Sequence changes in a minibinder against an Agrobacterium DUF2195 protein

The target is a DUF2195 domain-containing protein from Agrobacterium.

Target sequence: MSRCRLGQMLFLLTLGSSSPSFAQTANSGSRNIQAAIMLDEVAAPVLGTAMCRVNEECDVISNAEPRIKLSITLNQQDGELGTMVIECSADCSFVSGRSRVSLQNQRSFEIFDGAERGEIKLVLKPRRKIGDVFLIVR

Starting binder sequence: MSKNYKFTKKEEEVLKKLAKFIKEELSKDGKTYTVGFREPGKKVILVEVNGEPYDNDKYELIKKLKPNDEEEIKRYAKTLAELLKPLLSQ

Folding the sequences together gives this model.
Amino acid sequence: MSRCRLGQMLFLLTLGSSSPSFAQTANSGSRNIQAAIMLDEVAAPVLGTAMCRVNEECDVISNAEPRIKLSITLNQQDGELGTMVIECSADCSFVSGRSRVSLQNQRSFEIFDGAERGEIKLVLKPRRKIGDVFLIVR
Amino acid sequence: MSKNYKFTKKEEEVLKKLAKFIKEELSKDGKTYTVGFREPGKKVILVEVNGEPYDNDKYELIKKLKPNDEEEIKRYAKTLAELLKPLLSQ
Repeated sequence: MSRCRLGQMLFLLTLGSSSPSFAQTANSGSRNIQAAIMLDEVAAPVLGTAMCRVNEECDVISNAEPRIKLSITLNQQDGELGTMVIECSADCSFVSGRSRVSLQNQRSFEIFDGAERGEIKLVLKPRRKIGDVFLIVR
Repeated sequence: MSKNYKFTKKEEEVLKKLAKFIKEELSKDGKTYTVGFREPGKKVILVEVNGEPYDNDKYELIKKLKPNDEEEIKRYAKTLAELLKPLLSQ
């Protein structure tokens, strides 16, 4: 008889400590994001996938060789807004010269060698395109 | 769908070759696929596989590809096929 009571007490304690906060995750506005990075000098793309919650930074690609990190922060207000950040071992950038780009309805992005620092004033020279990013957002 | 928006002849050639090469890459698993592109009138290209939409990539890629540069088109098609494969296994 006492062993059944102890089992019930442990079960109740477990239930009491696991508050029902997990019941709210079903409405978090999660999106599945698949990404591919094509580098012009590399035959194989770098691939990644992640389930990304709205308003949370989400690492979709974290590759060691070549070293590339791609992260996305989604804004759920109209379902298509967000920001994407790329990090390369050597600096890299989007067409704007920044390593950050706003996501609206665009799902393919060019990547260029080098990144604008904002404080360096140089004679303008063409940045070499080094690759592309492709996204599928579901 | 795309009454106010129409691909140029060069863009249509690129899309046909992209669809062909994506189909070839997917079919390496021994299964049969149909691959198509649709223009839903928002400058959004839907990649359809076996009649289902899977990708909503943007028009700008198509403008930059040259129809005679089939090796570059194949490289993009291979990447798009790799993106699609996990979705098709469901």

Every structure and outcome described here comes from computation, with nothing measured experimentally.

Does combining Y54W, K64R and L83A disrupt the binder's association with the target? Yes, predicted association is disrupted, and the starting binder remains the parent sequence. In the binder's third helix, L83 lies against target Q34, A35, A36, F134 and I136, while binder K64 pairs with target E110 and binder Y54 grazes target I136 and R138. Alanine probably leaves that largely nonpolar patch underfilled, but the variant cannot be placed reliably and no change is isolated.

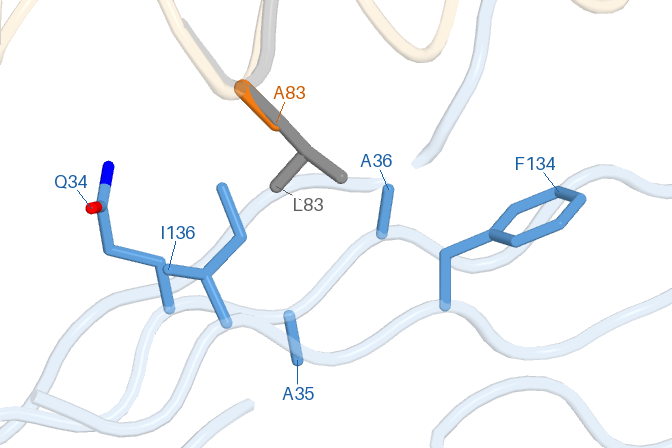
L83A overlaid on the parent pose, with the old side chain gray, the new one orange and target Q34, A35, A36, F134 and I136 blue. Here and below, any dashes link polar atoms that lie close in one sampled model; some don't hold up in repeat predictions, and the text doesn't count them.

Would you expect Y54V, D57G and R75Y to loosen this binder's hold? Yes, the modelled hold loosens. Binder loop residues Y54 and D57 make only glancing contact, but third-helix R75 rests on target M38, hydrogen-bonds to the target's L39 backbone and forms a salt bridge with its D40. Tyrosine cannot replace that charge pair, a plausible cost, though the new arrangement is uncertain.

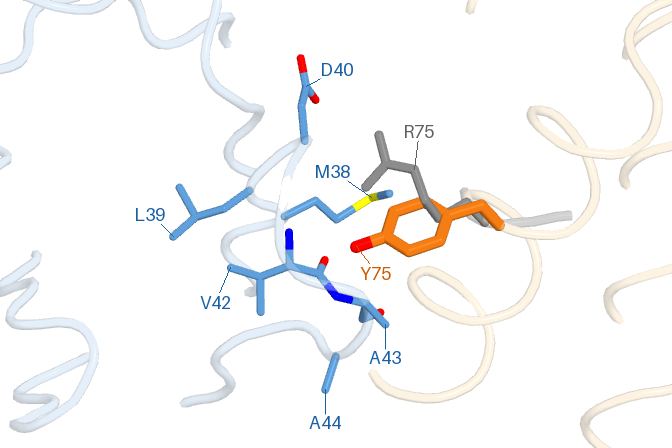
R75Y overlaid on the parent pose, near target M38, L39 and D40.

What's the binding outcome of Y54K, K58A and Y76H? A predicted reduction. Binder Y54 and K58 only brush the target, whereas third-helix Y76 contacts target M38 and F134 and hydrogen-bonds to target D132. The smaller histidine may fall short of these partners, although there is no dependable pose to confirm it.

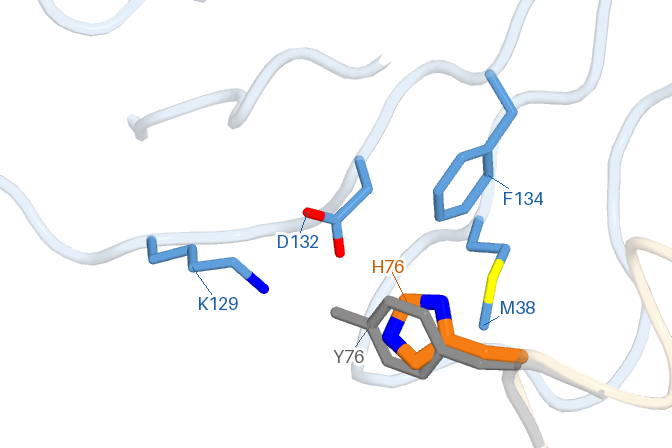
Y76H overlaid on the parent pose, near target M38, D132 and F134.

Do D55Y and R75I disrupt association? Yes, in the prediction they do, and the binder's position becomes unclear. Binder loop residue D55 starts with little contact, skimming target L135 and I136. Isoleucine at binder position 75 cannot keep the salt bridge to target D40, which may contribute.

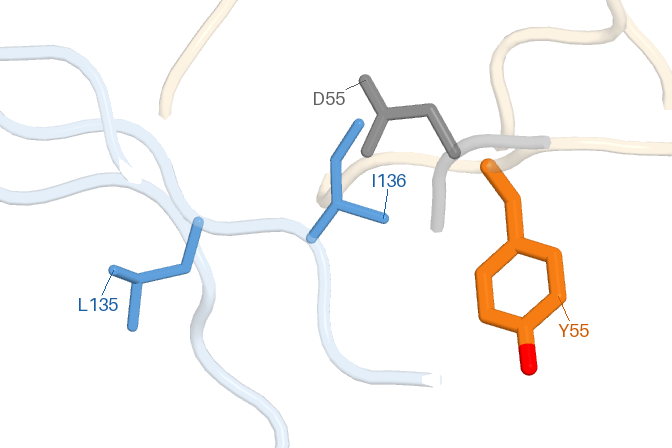
D55Y overlaid on the parent pose, near target L135 and I136.

Would you expect K58L and K64R to loosen the hold? No, they greatly tighten the predicted hold, and this variant becomes the parent sequence. In the binder's loop, a lysine grazing the positive target R107 gives way to a leucine lying against target F134, a natural hydrophobic match. In its second helix, R64 keeps the bridge to target E110 and adds one to target D132, despite the like charge of target K129 nearby. Binder Y54 also settles onto target I136, and binder D55 gains a salt bridge to target R107 and a backbone hydrogen bond with target V137. Either change, or both, could be responsible.

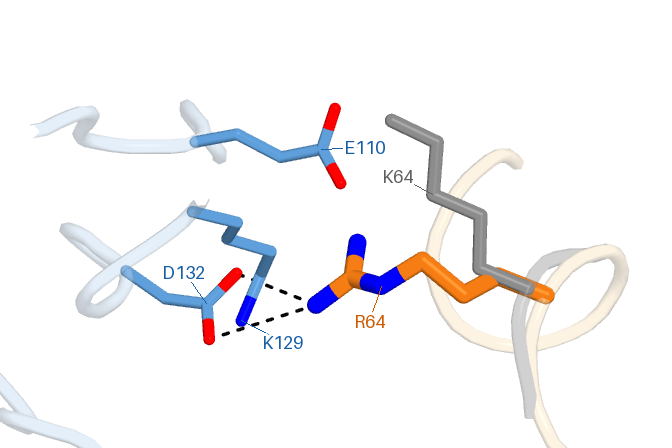
K64R beside target E110, K129 and D132.

What's the binding outcome of D55W? A predicted improvement, which is carried forward. The aspartate's links to target R107 and V137 are exchanged for tryptophan packing against target R107 and I136 and a hydrogen bond to the target's L135 backbone. Neighboring contacts rearrange, with binder Y54 leaving target I136. The broad ring appears to cover enough surface to repay the lost salt bridge.

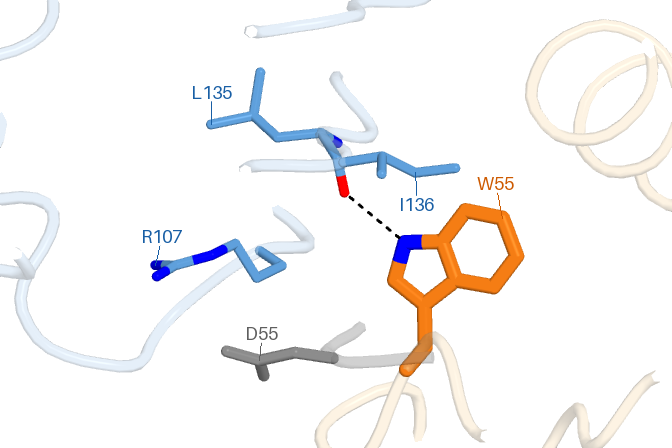
D55W near target R107, L135 and I136, with the old binder overlaid on the new pose.

Do L84I and L87V disrupt association? No, predicted association is promoted, and both third-helix changes join the parent sequence. Binder position 84 only skims target I136 with either side chain. Binder V87 keeps target I136 and R138 but gives up target Q34, while binder Y54 regains target I136. These small differences do not clearly explain the gain.

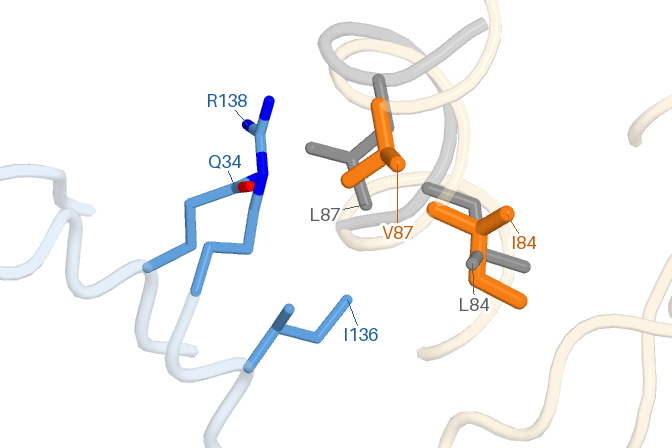
L87V and L84I near target Q34, I136 and R138.

Would you expect L61P and L83V to loosen the hold? Yes, the computed hold loosens sharply, with no trustworthy pose. Binder L61, in the second helix, and L83 both lean on target F134 in the parent. Proline tends to break helices and valine has a shorter reach than leucine, so either might undermine this hydrophobic center.

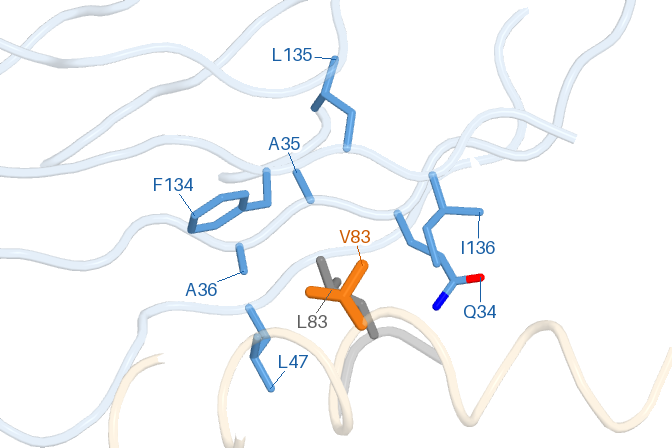
L83V overlaid on the parent pose, near target Q34, A36, F134 and I136.

What's the binding outcome of Y76R and L83I? A large predicted reduction. Both original binder residues touch target F134. Arginine puts a charge where an aromatic ring sits, and isoleucine branches closer to the backbone than leucine. Shape may matter as well as hydrophobicity, but the variant's placement is unresolved and the two effects cannot be separated.

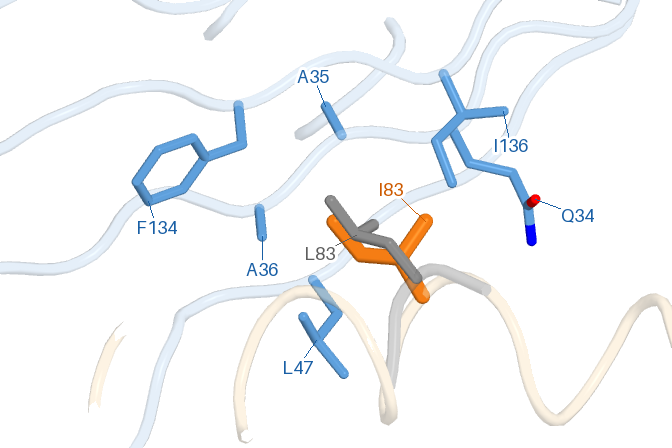
L83I near target Q34, A36, F134 and I136.

Do R64Y and Q90K disrupt association? Yes, modelled association is severely disrupted, and the binder shifts. Binder Y64 still touches target K129 but has no salt bridges to target E110 and D132. At the binder's C-terminus, K90 loses glutamine's hydrogen bond to target R138. Removing a positive charge near two acids and adding one near an arginine could both hurt.

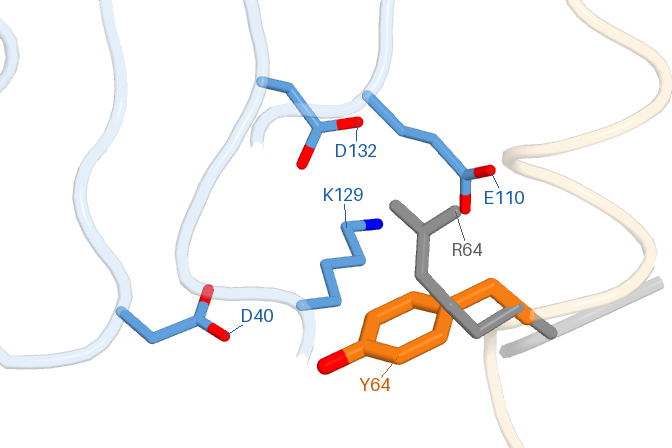
R64Y near target E110, K129 and D132.

Would you expect D57K, L58S and Q90E to loosen the hold? Yes, the predicted hold is far looser. Binder K57 keeps contact with target Q106 but loses the hydrogen bonds to the backbone of target R107 and S108, and the small, polar binder S58 leaves target F134. A new salt bridge from binder E90 to target R138 apparently cannot compensate.

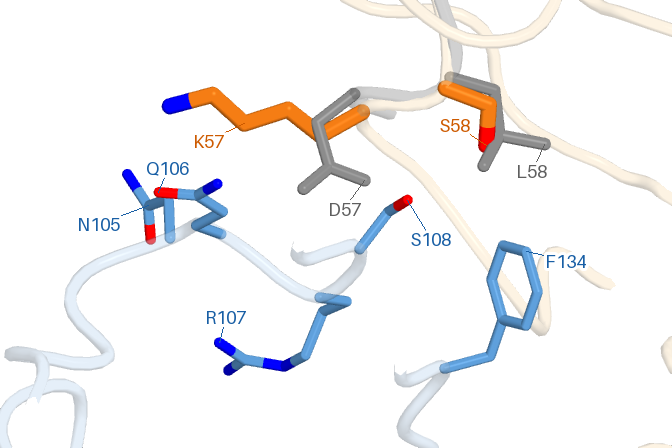
D57K and L58S near target Q106, R107, S108 and F134.

What's the binding outcome of R64K and V87E? A computed reduction. Binder K64 retains its charge but bridges to neither target E110 nor D132, suggesting that arginine's reach and forked tip matter. Binder E87 gains a salt bridge to target R138 and a hydrogen bond to target Q34, but gives up valine's contact with target I136, another possible cost.

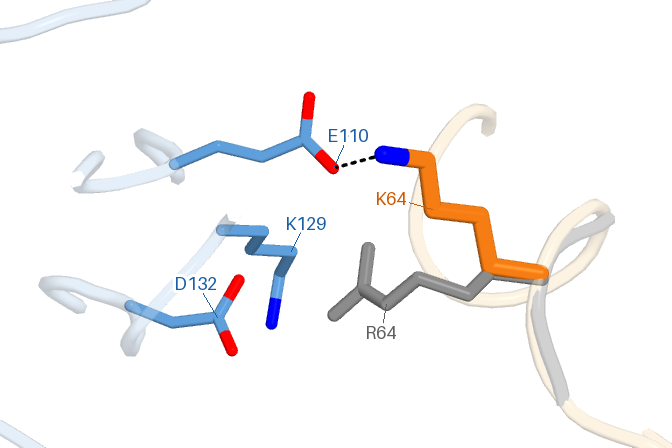
R64K near target E110, K129 and D132.

Do E39K, W55D and D57N disrupt association? No, they promote it in the model and give the new parent sequence. Binder position 39 makes no lasting contact either way. The restored binder D55 trades tryptophan's contacts for its earlier links to target R107 and V137, although it sits near the negative target E80. Binder N57 stays against target R107 and now hydrogen-bonds to the target's N105 backbone, while binder N56 and E60 reach target I136 and Q106, respectively. Since this step reverses an earlier favorable change, the preference at position 55 may depend on its neighbors.

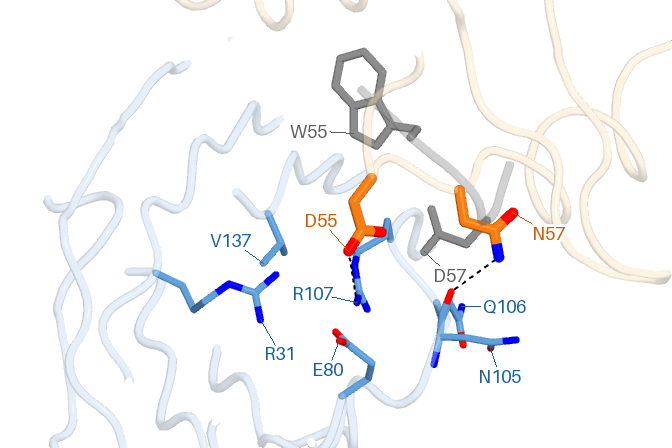
W55D and D57N near target E80, N105, R107 and V137, with the old binder overlaid on the new pose.

Would you expect G41S and T79V to loosen the hold? No, the predicted hold is essentially unchanged, and the parent sequence stays. Binder loop position 41 has no steady target partner. In the third helix, V79 touches target M38, P45 and F134 just as the similarly shaped threonine does, so the hydroxyl seems dispensable.

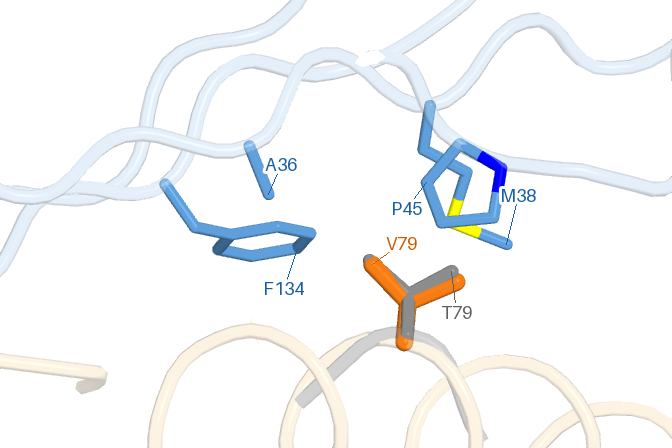
T79V near target M38, P45 and F134.

What's the binding outcome of D55E, L61M and P86N? A steep predicted reduction. The longer binder E55 keeps the backbone bond to target V137 but loses its packing there and the salt bridge to target R107. Binder M61 still meets target F134, and binder position 86 remains marginal. The visible losses point to position 55, without proving it responsible.

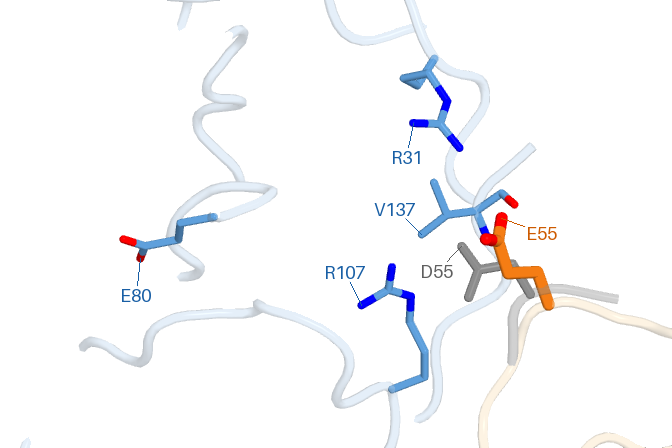
D55E near target E80, R107 and V137.

Do N57H and R64Y disrupt association? Yes, predicted association suffers badly, and no reliable pose emerges. Histidine may fit poorly where binder N57 meets target N105 and R107. Tyrosine again removes the charge that pairs with target E110 and D132, and its presence in two large declines makes it the likelier cause.

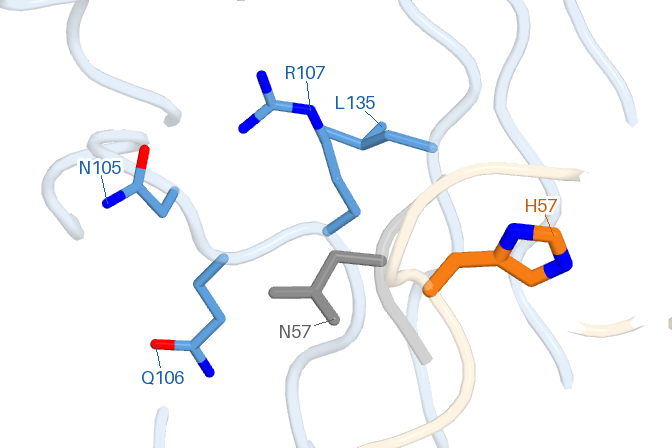
N57H near target N105, Q106 and R107.

Would you expect N56Y and E82K to loosen the hold? Yes, the modelled hold loosens greatly. Binder Y56 spreads beyond target I136 onto F134 and L135, but binder D55 loses target V137 and binder L58 loses target F134. In the third helix, K82 only grazes target P45 and L47, where glutamate sits snugly. The bulky ring may win its contacts by displacing its loop neighbors.

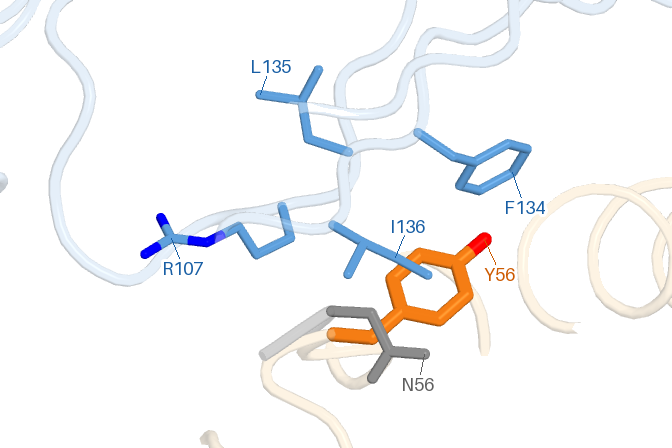
N56Y near target F134, L135 and I136.

What's the binding outcome of N57S and R75K? No meaningful predicted shift, so neither is kept. Binder S57 stays on target R107 without the hydrogen bond to target N105, and binder K75 stays on target M38 without the bridge to target D40. Those two polar links appear expendable in this setting.

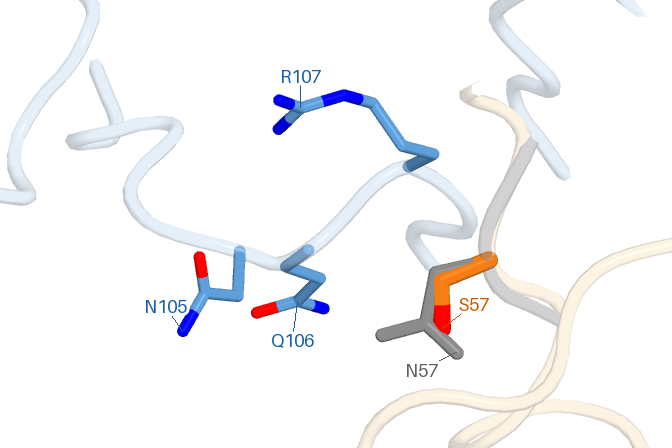
N57S near target N105, Q106 and R107.

Do R75K, T79I and V87D disrupt association? Yes, computed association is disrupted. Binder K75 keeps target M38 and D40 this time, I79 additionally reaches target A36, and D87 swaps packing against target Q34 and R138 for a salt bridge to the latter. Binder L58 and E82 lose their packing, perhaps because the larger or newly charged side chains alter how the binder sits.

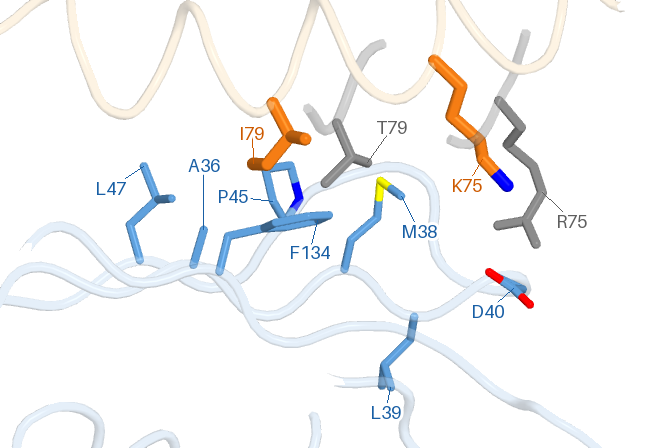
T79I and R75K near target A36, M38, D40, P45 and F134.

The best design overall is the parent sequence established by the E39K, W55D and D57N step. It differs from the start by E39K, D57N, K58L, K64R, L84I and L87V, and is predicted to bind far better, with a confidently modelled interface.

Final binder sequence: MSKNYKFTKKEEEVLKKLAKFIKEELSKDGKTYTVGFRKPGKKVILVEVNGEPYDNNLYELIKRLKPNDEEEIKRYAKTLAELIKPVLSQ

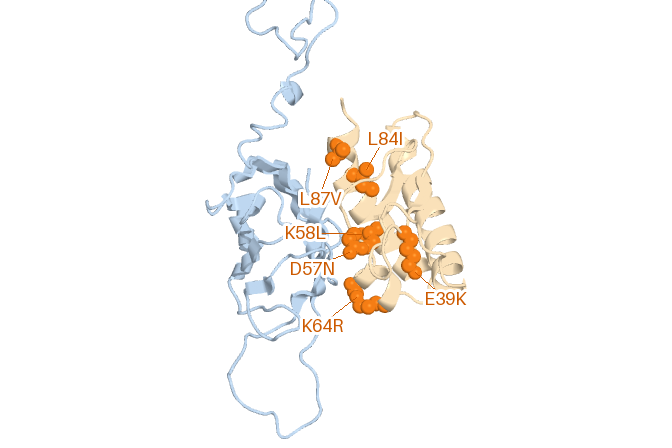
The final complex, with the target pale blue, the binder pale orange and side chains that differ from the start as orange spheres.

The predictions favor a binder that covers the target's hydrophobic strand surface around M38, F134 and I136. That means leucines at binder positions 58, 61, 80 and 83, tyrosine at 76, threonine or valine at 79, and a compact nonpolar residue at 87. At the edge, they favor arginine at binder position 64 to bridge target E110 and D132, and a long basic residue at 75 near target M38 and D40. Binder loop residues 54 to 57 should follow target R107, I136 and V137, with aspartate or, in some contexts, tryptophan at 55 and a small polar residue at 57.

Most changes are tested in groups, so the cautions are inferences. The predictions disfavor replacing binder Y76 or L83, putting proline at 61, removing the positive charge at 64 or 75, making 58 small and polar, and crowding the loop at 56. They also disfavor giving up hydrophobic packing for a peripheral salt bridge to target R138.